# Designing a minibinder for a SWIM-type domain protein

This site posed a problem of charge and shape. The target, a SWIM-type domain-containing protein from Thermoprotei, presented helices and loops rich in arginine and lysine, interspersed with aromatic and acidic side chains. A binder had to cover the nonpolar patches without leaving the neighbouring charges buried and unpaired.

Target sequence: MAVQALKDLRALAWRVVRDSKKLGEAPEGCESLVEAVRLLRASFPSKRDSWFYRAVLRCLVGVRRAGASHWLVPGLPELGDAYPRYNVWVREGRYACDCFFRAWGRRRRKEICTHIAAVMLHRRQRKIGEYG

Starting binder, 90 residues: NEDDWSEEELLEFFEALLEEMREEKREAVENGDAEGLRELYRFFKSEYEWYMEEFGGKYSLSPSFKEFKRILERIKNALEEALEELEEAQ

Predicted complex (target, then binder):
Amino acid sequence: MAVQALKDLRALAWRVVRDSKKLGEAPEGCESLVEAVRLLRASFPSKRDSWFYRAVLRCLVGVRRAGASHWLVPGLPELGDAYPRYNVWVREGRYACDCFFRAWGRRRRKEICTHIAAVMLHRRQRKIGEYG
Amino acid sequence: NEDDWSEEELLEFFEALLEEMREEKREAVENGDAEGLRELYRFFKSEYEWYMEEFGGKYSLSPSFKEFKRILERIKNALEEALEELEEAQ
Repeated sequence: MAVQALKDLRALAWRVVRDSKKLGEAPEGCESLVEAVRLLRASFPSKRDSWFYRAVLRCLVGVRRAGASHWLVPGLPELGDAYPRYNVWVREGRYACDCFFRAWGRRRRKEICTHIAAVMLHRRQRKIGEYG
Repeated sequence: NEDDWSEEELLEFFEALLEEMREEKREAVENGDAEGLRELYRFFKSEYEWYMEEFGGKYSLSPSFKEFKRILERIKNALEEALEELEEAQ
């Protein structure tokens, strides 16, 4: 687990979230990530800054592609995770995370978890970087 | 790390956390989602402990620190009460 990285990354993650609300601002080296967060805000306008903070932090700690439509997101006890690793899949434009299987009784609208959000940021950040 | 955080940033951050916790707590209680509340409690507990460890000495006399501490204690107590209620009902 990247505990040291988490300590170093909290301030950066929060600043990415704040700068995503300001035109043209980004911490050095996070320009693509800030733009990815702006796009994610447009898709999820009802989500609060703390939700975006958690997604950004997960993305900064690391999202790793494990297959063509499959990513691994490290579990972070500091963000409330009970498991060491989460799988996120995309099939025909729909996201799924195995945290839904582990949290019995959760509703589908509520199931856009920050693990999925981190993968969305990861993918958008990379696409933005390819464009630039 | 803690040197990058101003008091204003910390207040802003924990106010945002408070707002999300109110919403998420309400939804978890409404839906009977004890595990969701446990996740939220663990997240809040970790952020609270990080704040006290990293900034407790640095800002301990400022009015903003006292306000942060009061907000954090209220959130912690509210989450503990909600979790106890859900676990008794389950």

All structures and binding effects described here were computed, not measured.

The binder initially met the target through its N-terminal loop and two helices. A script chose the swaps, all in the binder, and each variant was built from and compared with the best design so far, called the reference.

## W5F and E39Q

With W5F and E39Q, engagement with the target was predicted to be preserved. In the binder's loop, W5 had rested on target A11 and W14, whereas F5 lay against W14, R15 and R18. On helix 2, E39 had only grazed target L79 and G80, while Q39 sat against G80 and hydrogen-bonded to D81. These new contacts brought no evident net benefit, and the starting design remained the reference.

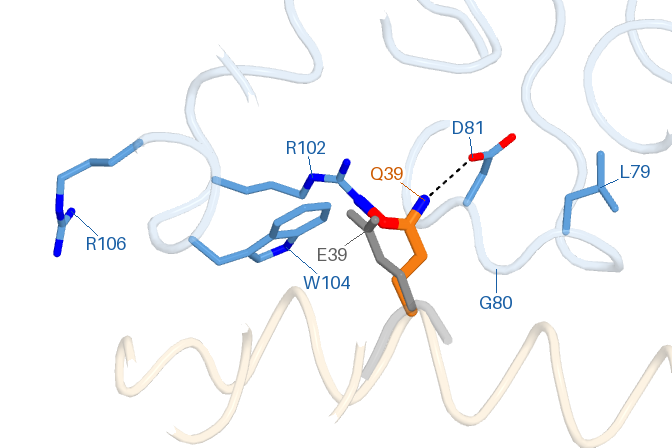
E39Q near target L79, G80 and D81, with the old side chain gray, the new one orange and target residues blue. Throughout, dashed lines are the polar contacts of just the one model drawn; a bond that most other predictions lack is treated as absent in the text.

## E23Q and E47F

The complex bearing E23Q and E47F was predicted to be far looser, and the pair was dropped. Binder E23, on helix 1, had formed a salt bridge with target R48, and E47, on helix 2, another with R10. The variant could not be placed reliably on the target. Removing two charge pairs was a plausible cause, though their shares could not be separated.

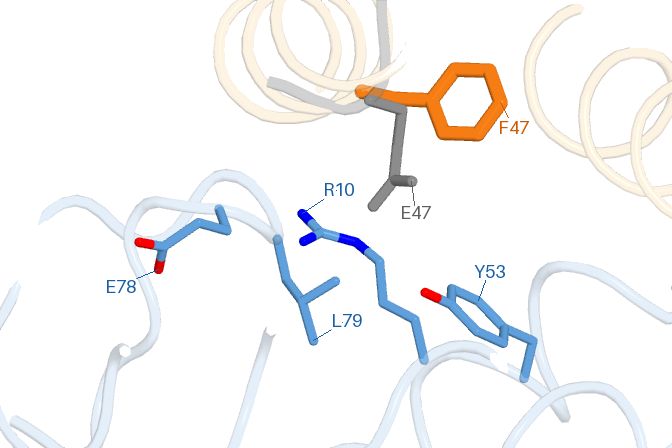
E47F near target R10, Y53, E78 and L79, with the variant laid onto the earlier design's pose.

## N1S and F13M

For N1S with F13M, predicted binding improved. Neither residue at the binder's first position held a steady contact. On helix 1, F13 had touched target W14 and Y53, while the more flexible M13 touched only W14. The contacts did not explain the gain, and both swaps entered the reference together.

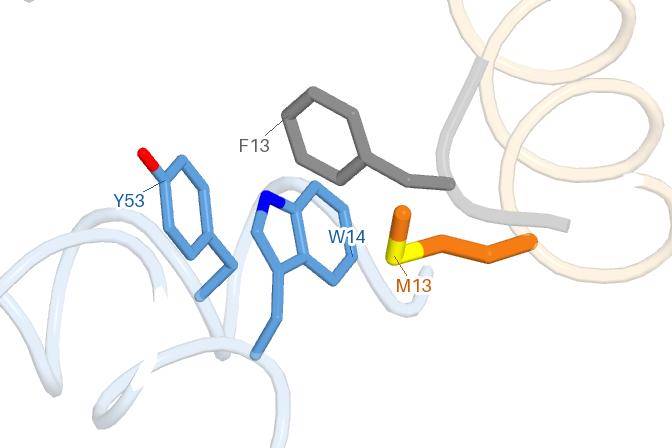
F13M beside target W14 and Y53.

## E2L

The expected effect of E2L on affinity was strongly beneficial. Binder E2, in the N-terminal loop, had made a backbone hydrogen bond to target R18. L2 instead settled against target A11 and R15, and binder S1 gained a backbone hydrogen bond to R15. Leucine probably suited the nonpolar surface formed by alanine's methyl group and arginine's carbon chain. Although binder E20, S46 and W50 each gave up a contact, E2L was carried forward.

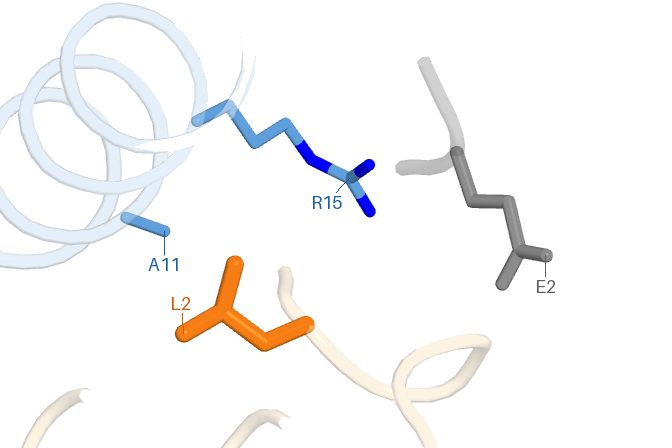
E2L beside target A11 and R15, with the old binder laid onto the new pose.

## E24D and F43Y

E24D with F43Y left predicted affinity flat. On binder helix 1, E24 had paired with target R54, but the shorter D24 found no steady partner. On helix 2, Y43 kept the phenylalanine's contacts with target R54 and L79 and lost Y53. Binder E20 also lost its hydrogen bond to the target's W51 backbone. These losses were apparently minor or offset, and the reference stayed unchanged.

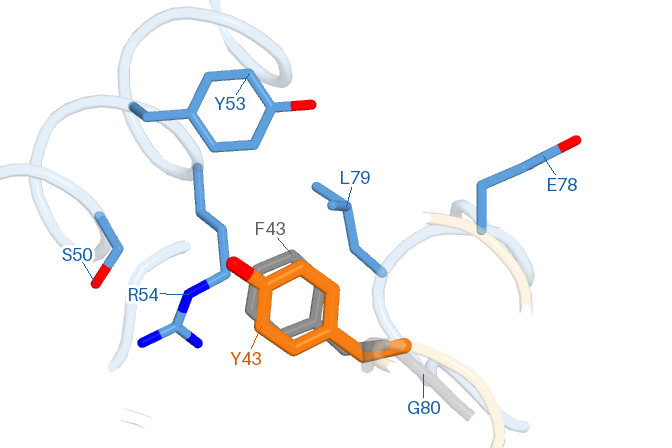
F43Y among target Y53, R54 and L79.

## E39K

With E39K, modelled binding came out weaker than for the reference. By now, binder E39 touched target G80 and formed a salt bridge with R108. Lysine kept only the G80 contact. Reversing the charge near an arginine probably accounted for the decline, and the swap was set aside.

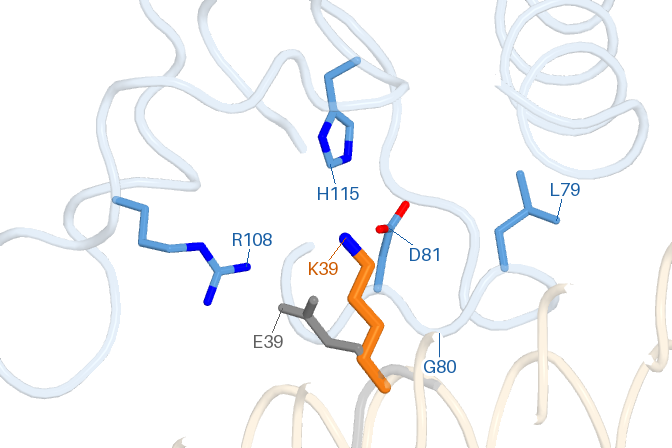
E39K near target G80, D81 and R108.

## W50D

On taking W50D, the binder was expected to engage the target far less well. W50, on binder helix 2, had lain against target R10 and W14, where its broad ring could cover both an arginine and another aromatic. The aspartate variant had no dependable modelled position and was discarded. A small acid evidently could not replace that surface, even beside a positive charge.

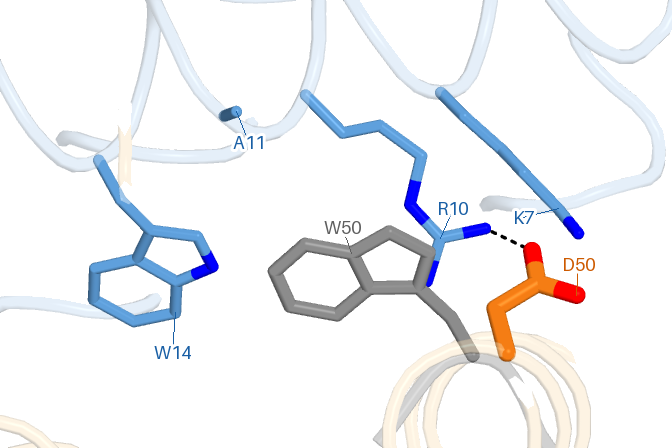
W50D near target K7, R10, A11 and W14.

## E39W and S46Y

E39W with S46Y gave a complex predicted to be much looser. Besides E39's contacts with target G80 and R108, the reference had binder S46 hydrogen-bonded to target R10 and resting against E78. How the variant would sit was uncertain. Two bulky rings on helix 2 may have crowded the interface while removing polar contacts, and neither was kept.

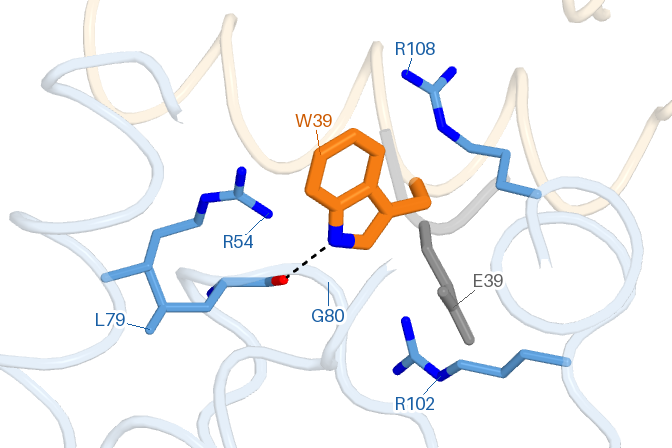
E39W near target L79, G80 and R108.

## L2F and G32Y

For L2F with G32Y, predicted binding worsened sharply. Binder F2 touched target A11 and W14 in place of leucine's A11 and R15. In another binder loop, G32 had brushed target R106, whereas Y32 held no steady contact. Binder F43 also lost target Y53. A poorly fitting ring or the loss of glycine's backbone freedom could have been responsible, and both swaps were dropped.

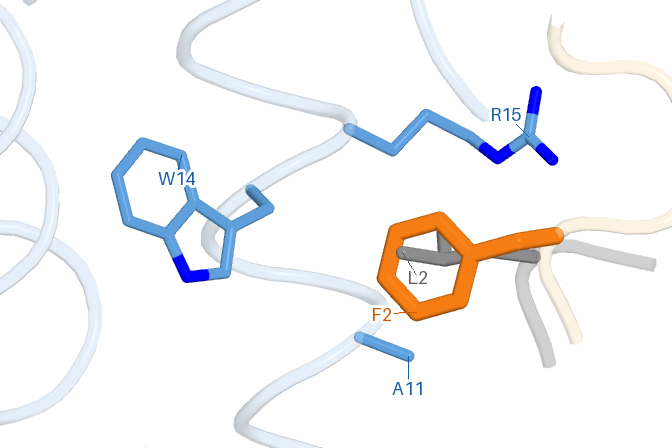
L2F beside target A11, W14 and R15.

## R42S and W50R

The expected effect of R42S with W50R was detrimental. On binder helix 2, R42 had rested on target G80 and hydrogen-bonded to its backbone, while S42 touched only L79. R50 replaced tryptophan's contacts with a positive charge close to target R10, probably a repulsive arrangement. The binder shifted, and its E9 lost a salt bridge to target R18. The reference stood.

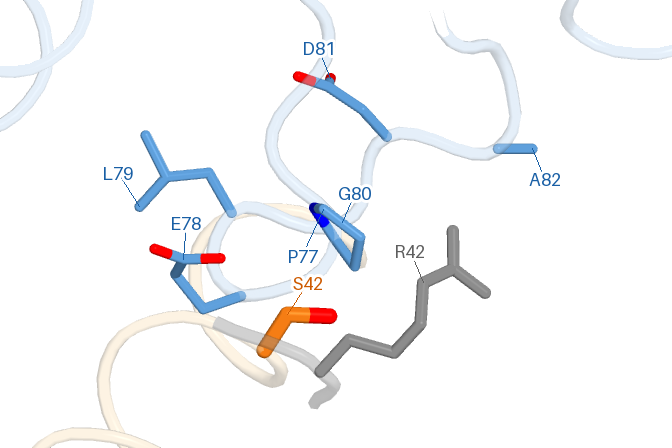
R42S beside the target loop containing L79, G80 and D81.

## E20Y and W50Y

E20Y with W50Y sent predicted affinity down. On binder helix 1, E20 had hydrogen-bonded to target S50 and the W51 backbone and paired with R54. Y20 merely leaned on R54, and binder Y50 kept target R10 but lost W14. The binder moved, breaking its E23 and E24 salt bridges to target R48 and R54. Either swap could have contributed, and neither was retained.

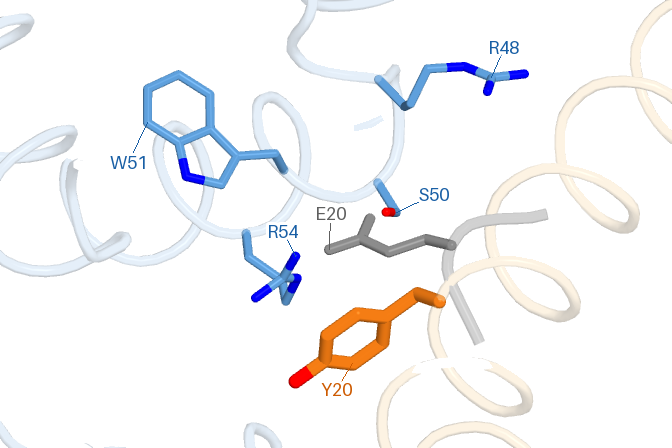
E20Y near target R48, S50, W51 and R54.

## W5Y and W50F

With W5Y and W50F, modelled binding came out far weaker. Binder Y5 kept target R15 and R18 but traded tryptophan's close contact with W14 for a hydrogen bond to its backbone. F50, like Y50 earlier, touched target R10 without reaching W14. Uncovering W14 from two sides probably outweighed the contacts gained by binder S46 and E53, and the variant was discarded.

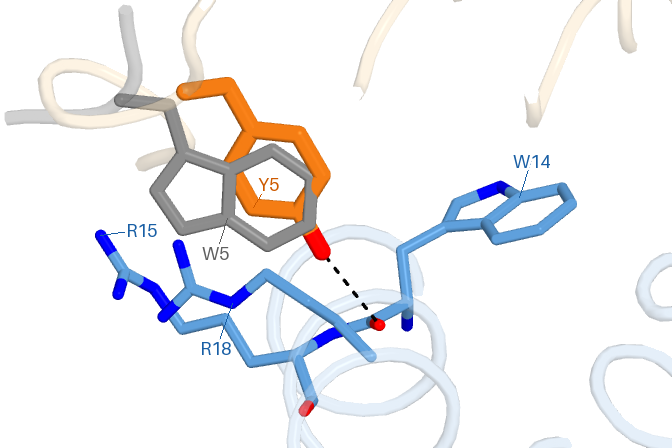
W5Y beside target W14, R15 and R18.

## L2I and A16G

Given L2I and A16G, the binder's engagement was predicted to be impaired. I2, branched closer to the backbone than leucine, kept target A11 but lost R15. On helix 1, A16 had skimmed target R48, D49 and S50, while G16 had no steady contact, and glycine also tends to destabilize helices. Binder E39 lost its salt bridge to target R108 as well. Neither swap was kept.

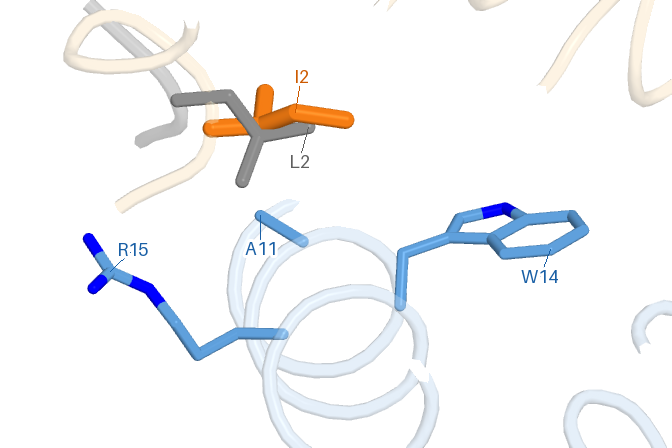
L2I beside target A11, W14 and R15.

## W5Y and E47R

The complex carrying W5Y and E47R was predicted to be far looser. Binder W5 had covered target W14, R15 and R18, while E47 had paired with R10, hydrogen-bonded to W14 and Y53, and rested on Y53. No trustworthy arrangement emerged, and the variant was dropped. Arginine facing target R10 was a likely problem, but W5Y had now appeared in two large declines and could not be cleared.

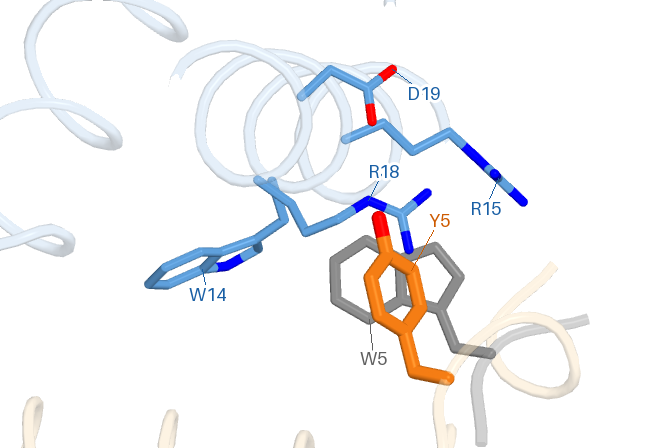
W5Y near target W14, R15 and R18, with the variant laid onto the earlier design's pose.

## M13L and F43E

For M13L with F43E, predicted binding worsened greatly. Binder M13 had touched target W14, and F43 had nestled among Y53, R54 and L79. The variant's placement was too uncertain to assign contacts. Putting a charge into the partly nonpolar site of F43 seemed the harsher change, though M13L was never tried alone. Both were set aside.

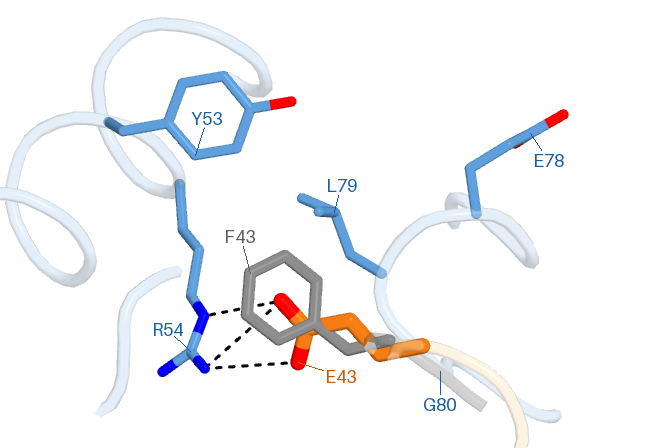
F43E among target Y53, R54 and L79.

## S1D and E19W

The expected effect of S1D with E19W was unfavorable. Binder D1 only grazed target A11 and R15, losing the backbone hydrogen bond that S1 had made to R15. On helix 1, W19 still touched target R48 but could not replace glutamate's salt bridge, and binder E23 lost its own bridge to R48. Depriving that arginine of both acids probably contributed, and the reference stood.

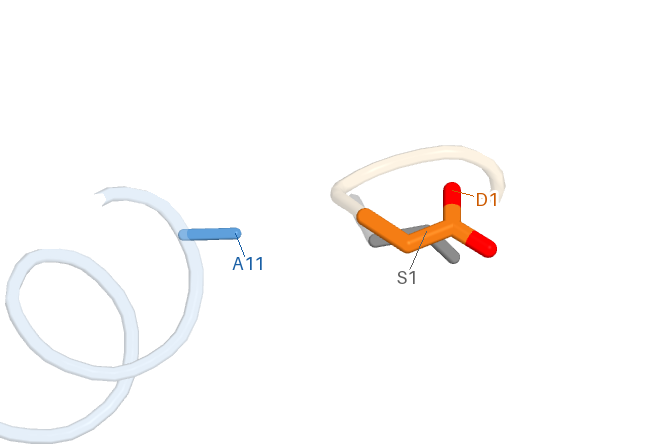
S1D near target A11.

## A16D and F43Y

A16D with F43Y moved predicted affinity up. Where binder A16 had made only glancing contact, D16 fitted against target R48, D49 and S50, hydrogen-bonding to the S50 side chain and the backbones of D49 and S50. Y43 again kept target R54 and L79 but lost Y53, while binder E20 and E24 shed some contacts.

The new hydrogen bonds plausibly outweighed repulsion between binder D16 and target D49. F43Y had been neutral alongside E24D, which pointed toward A16D without isolating it. Both swaps joined the reference.

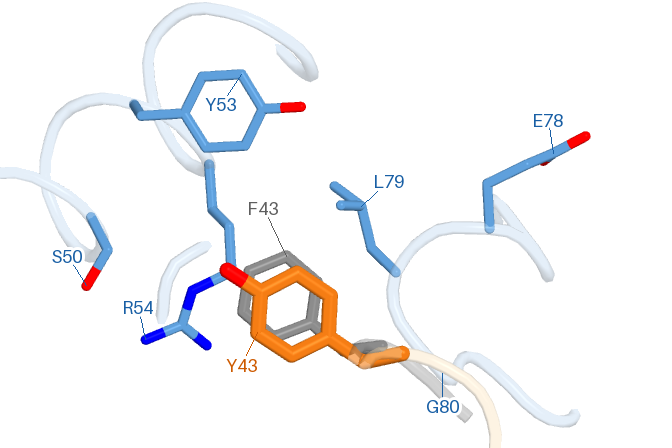
F43Y among target S50, Y53, R54 and L79.

## E30A

With E30A, modelled binding came out about equal to the reference. Neither side chain at this position on binder helix 1 had a steady target contact, which probably explained why the charge was dispensable. The swap was not carried forward.

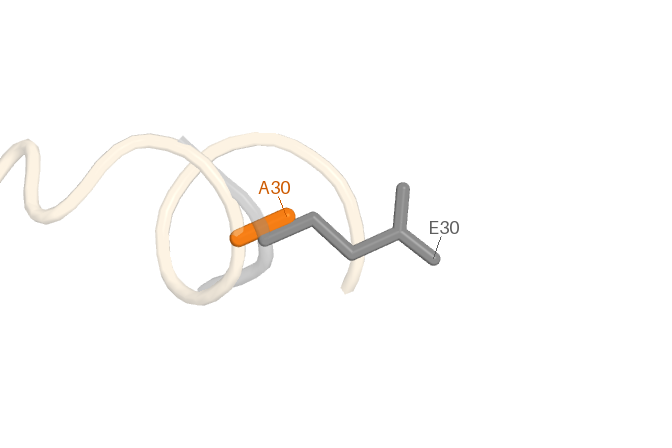
E30A, with no target residue close enough to be drawn.

## Y51I

With Y51I in the binder, engagement was predicted to be preserved. Y51, on helix 2, had only brushed target W14, and I51 made no steady contact. That slight touch apparently contributed little, and the reference was unchanged.

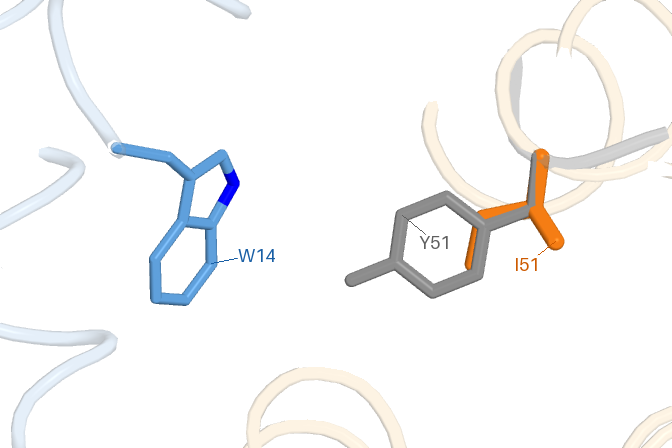
Y51I near target W14.

## The final design

The best design carried N1S, E2L, F13M, A16D and F43Y. It was predicted to bind far better than the starting binder, with a confidently modelled interface.

Final binder: SLDDWSEEELLEMFEDLLEEMREEKREAVENGDAEGLRELYRYFKSEYEWYMEEFGGKYSLSPSFKEFKRILERIKNALEEALEELEEAQ

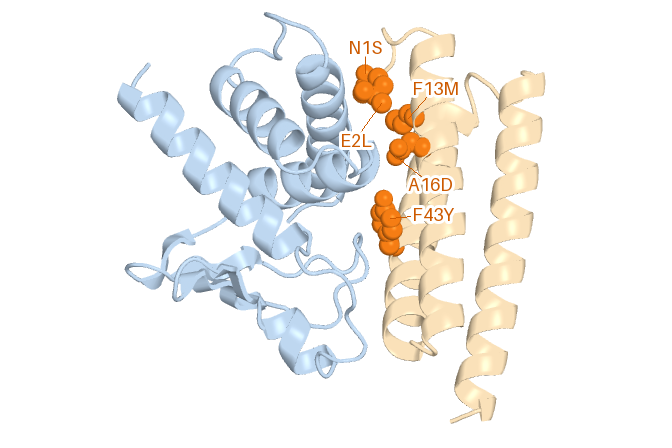
The final complex, with the target pale blue, the binder pale orange and side chains that differ from the start as orange spheres.

## What this target wants from a binder

The predictions favored nonpolar cover along the target helix bearing R10, A11, W14 and R15. The clearest evidence was for leucine at binder position 2, against target A11 and R15, and tryptophan at 50, spanning R10 and W14. Every variant replacing W50 fared worse, although only W50D was tested alone. Binder W5 and M13 completed the cover of W14, and phenylalanine or tyrosine at 43 suited target R54 and L79.

Around these contacts, the predictions favored acids facing the target's arginines: binder E47 toward R10, E19 and E23 toward R48, E20 toward R54, and E9 toward R18. Aspartate at binder position 16 supplied hydrogen bonds to target D49 and S50. Much of this evidence came from paired swaps or from contacts alone, so individual contributions remained uncertain.

The predictions argued against positive charges at binder positions 39, 47 and 50, an acid at 43, and bulky rings in place of the paired acids or S46. Positions 30 and 51, with little or no target contact, tolerated the swaps tried.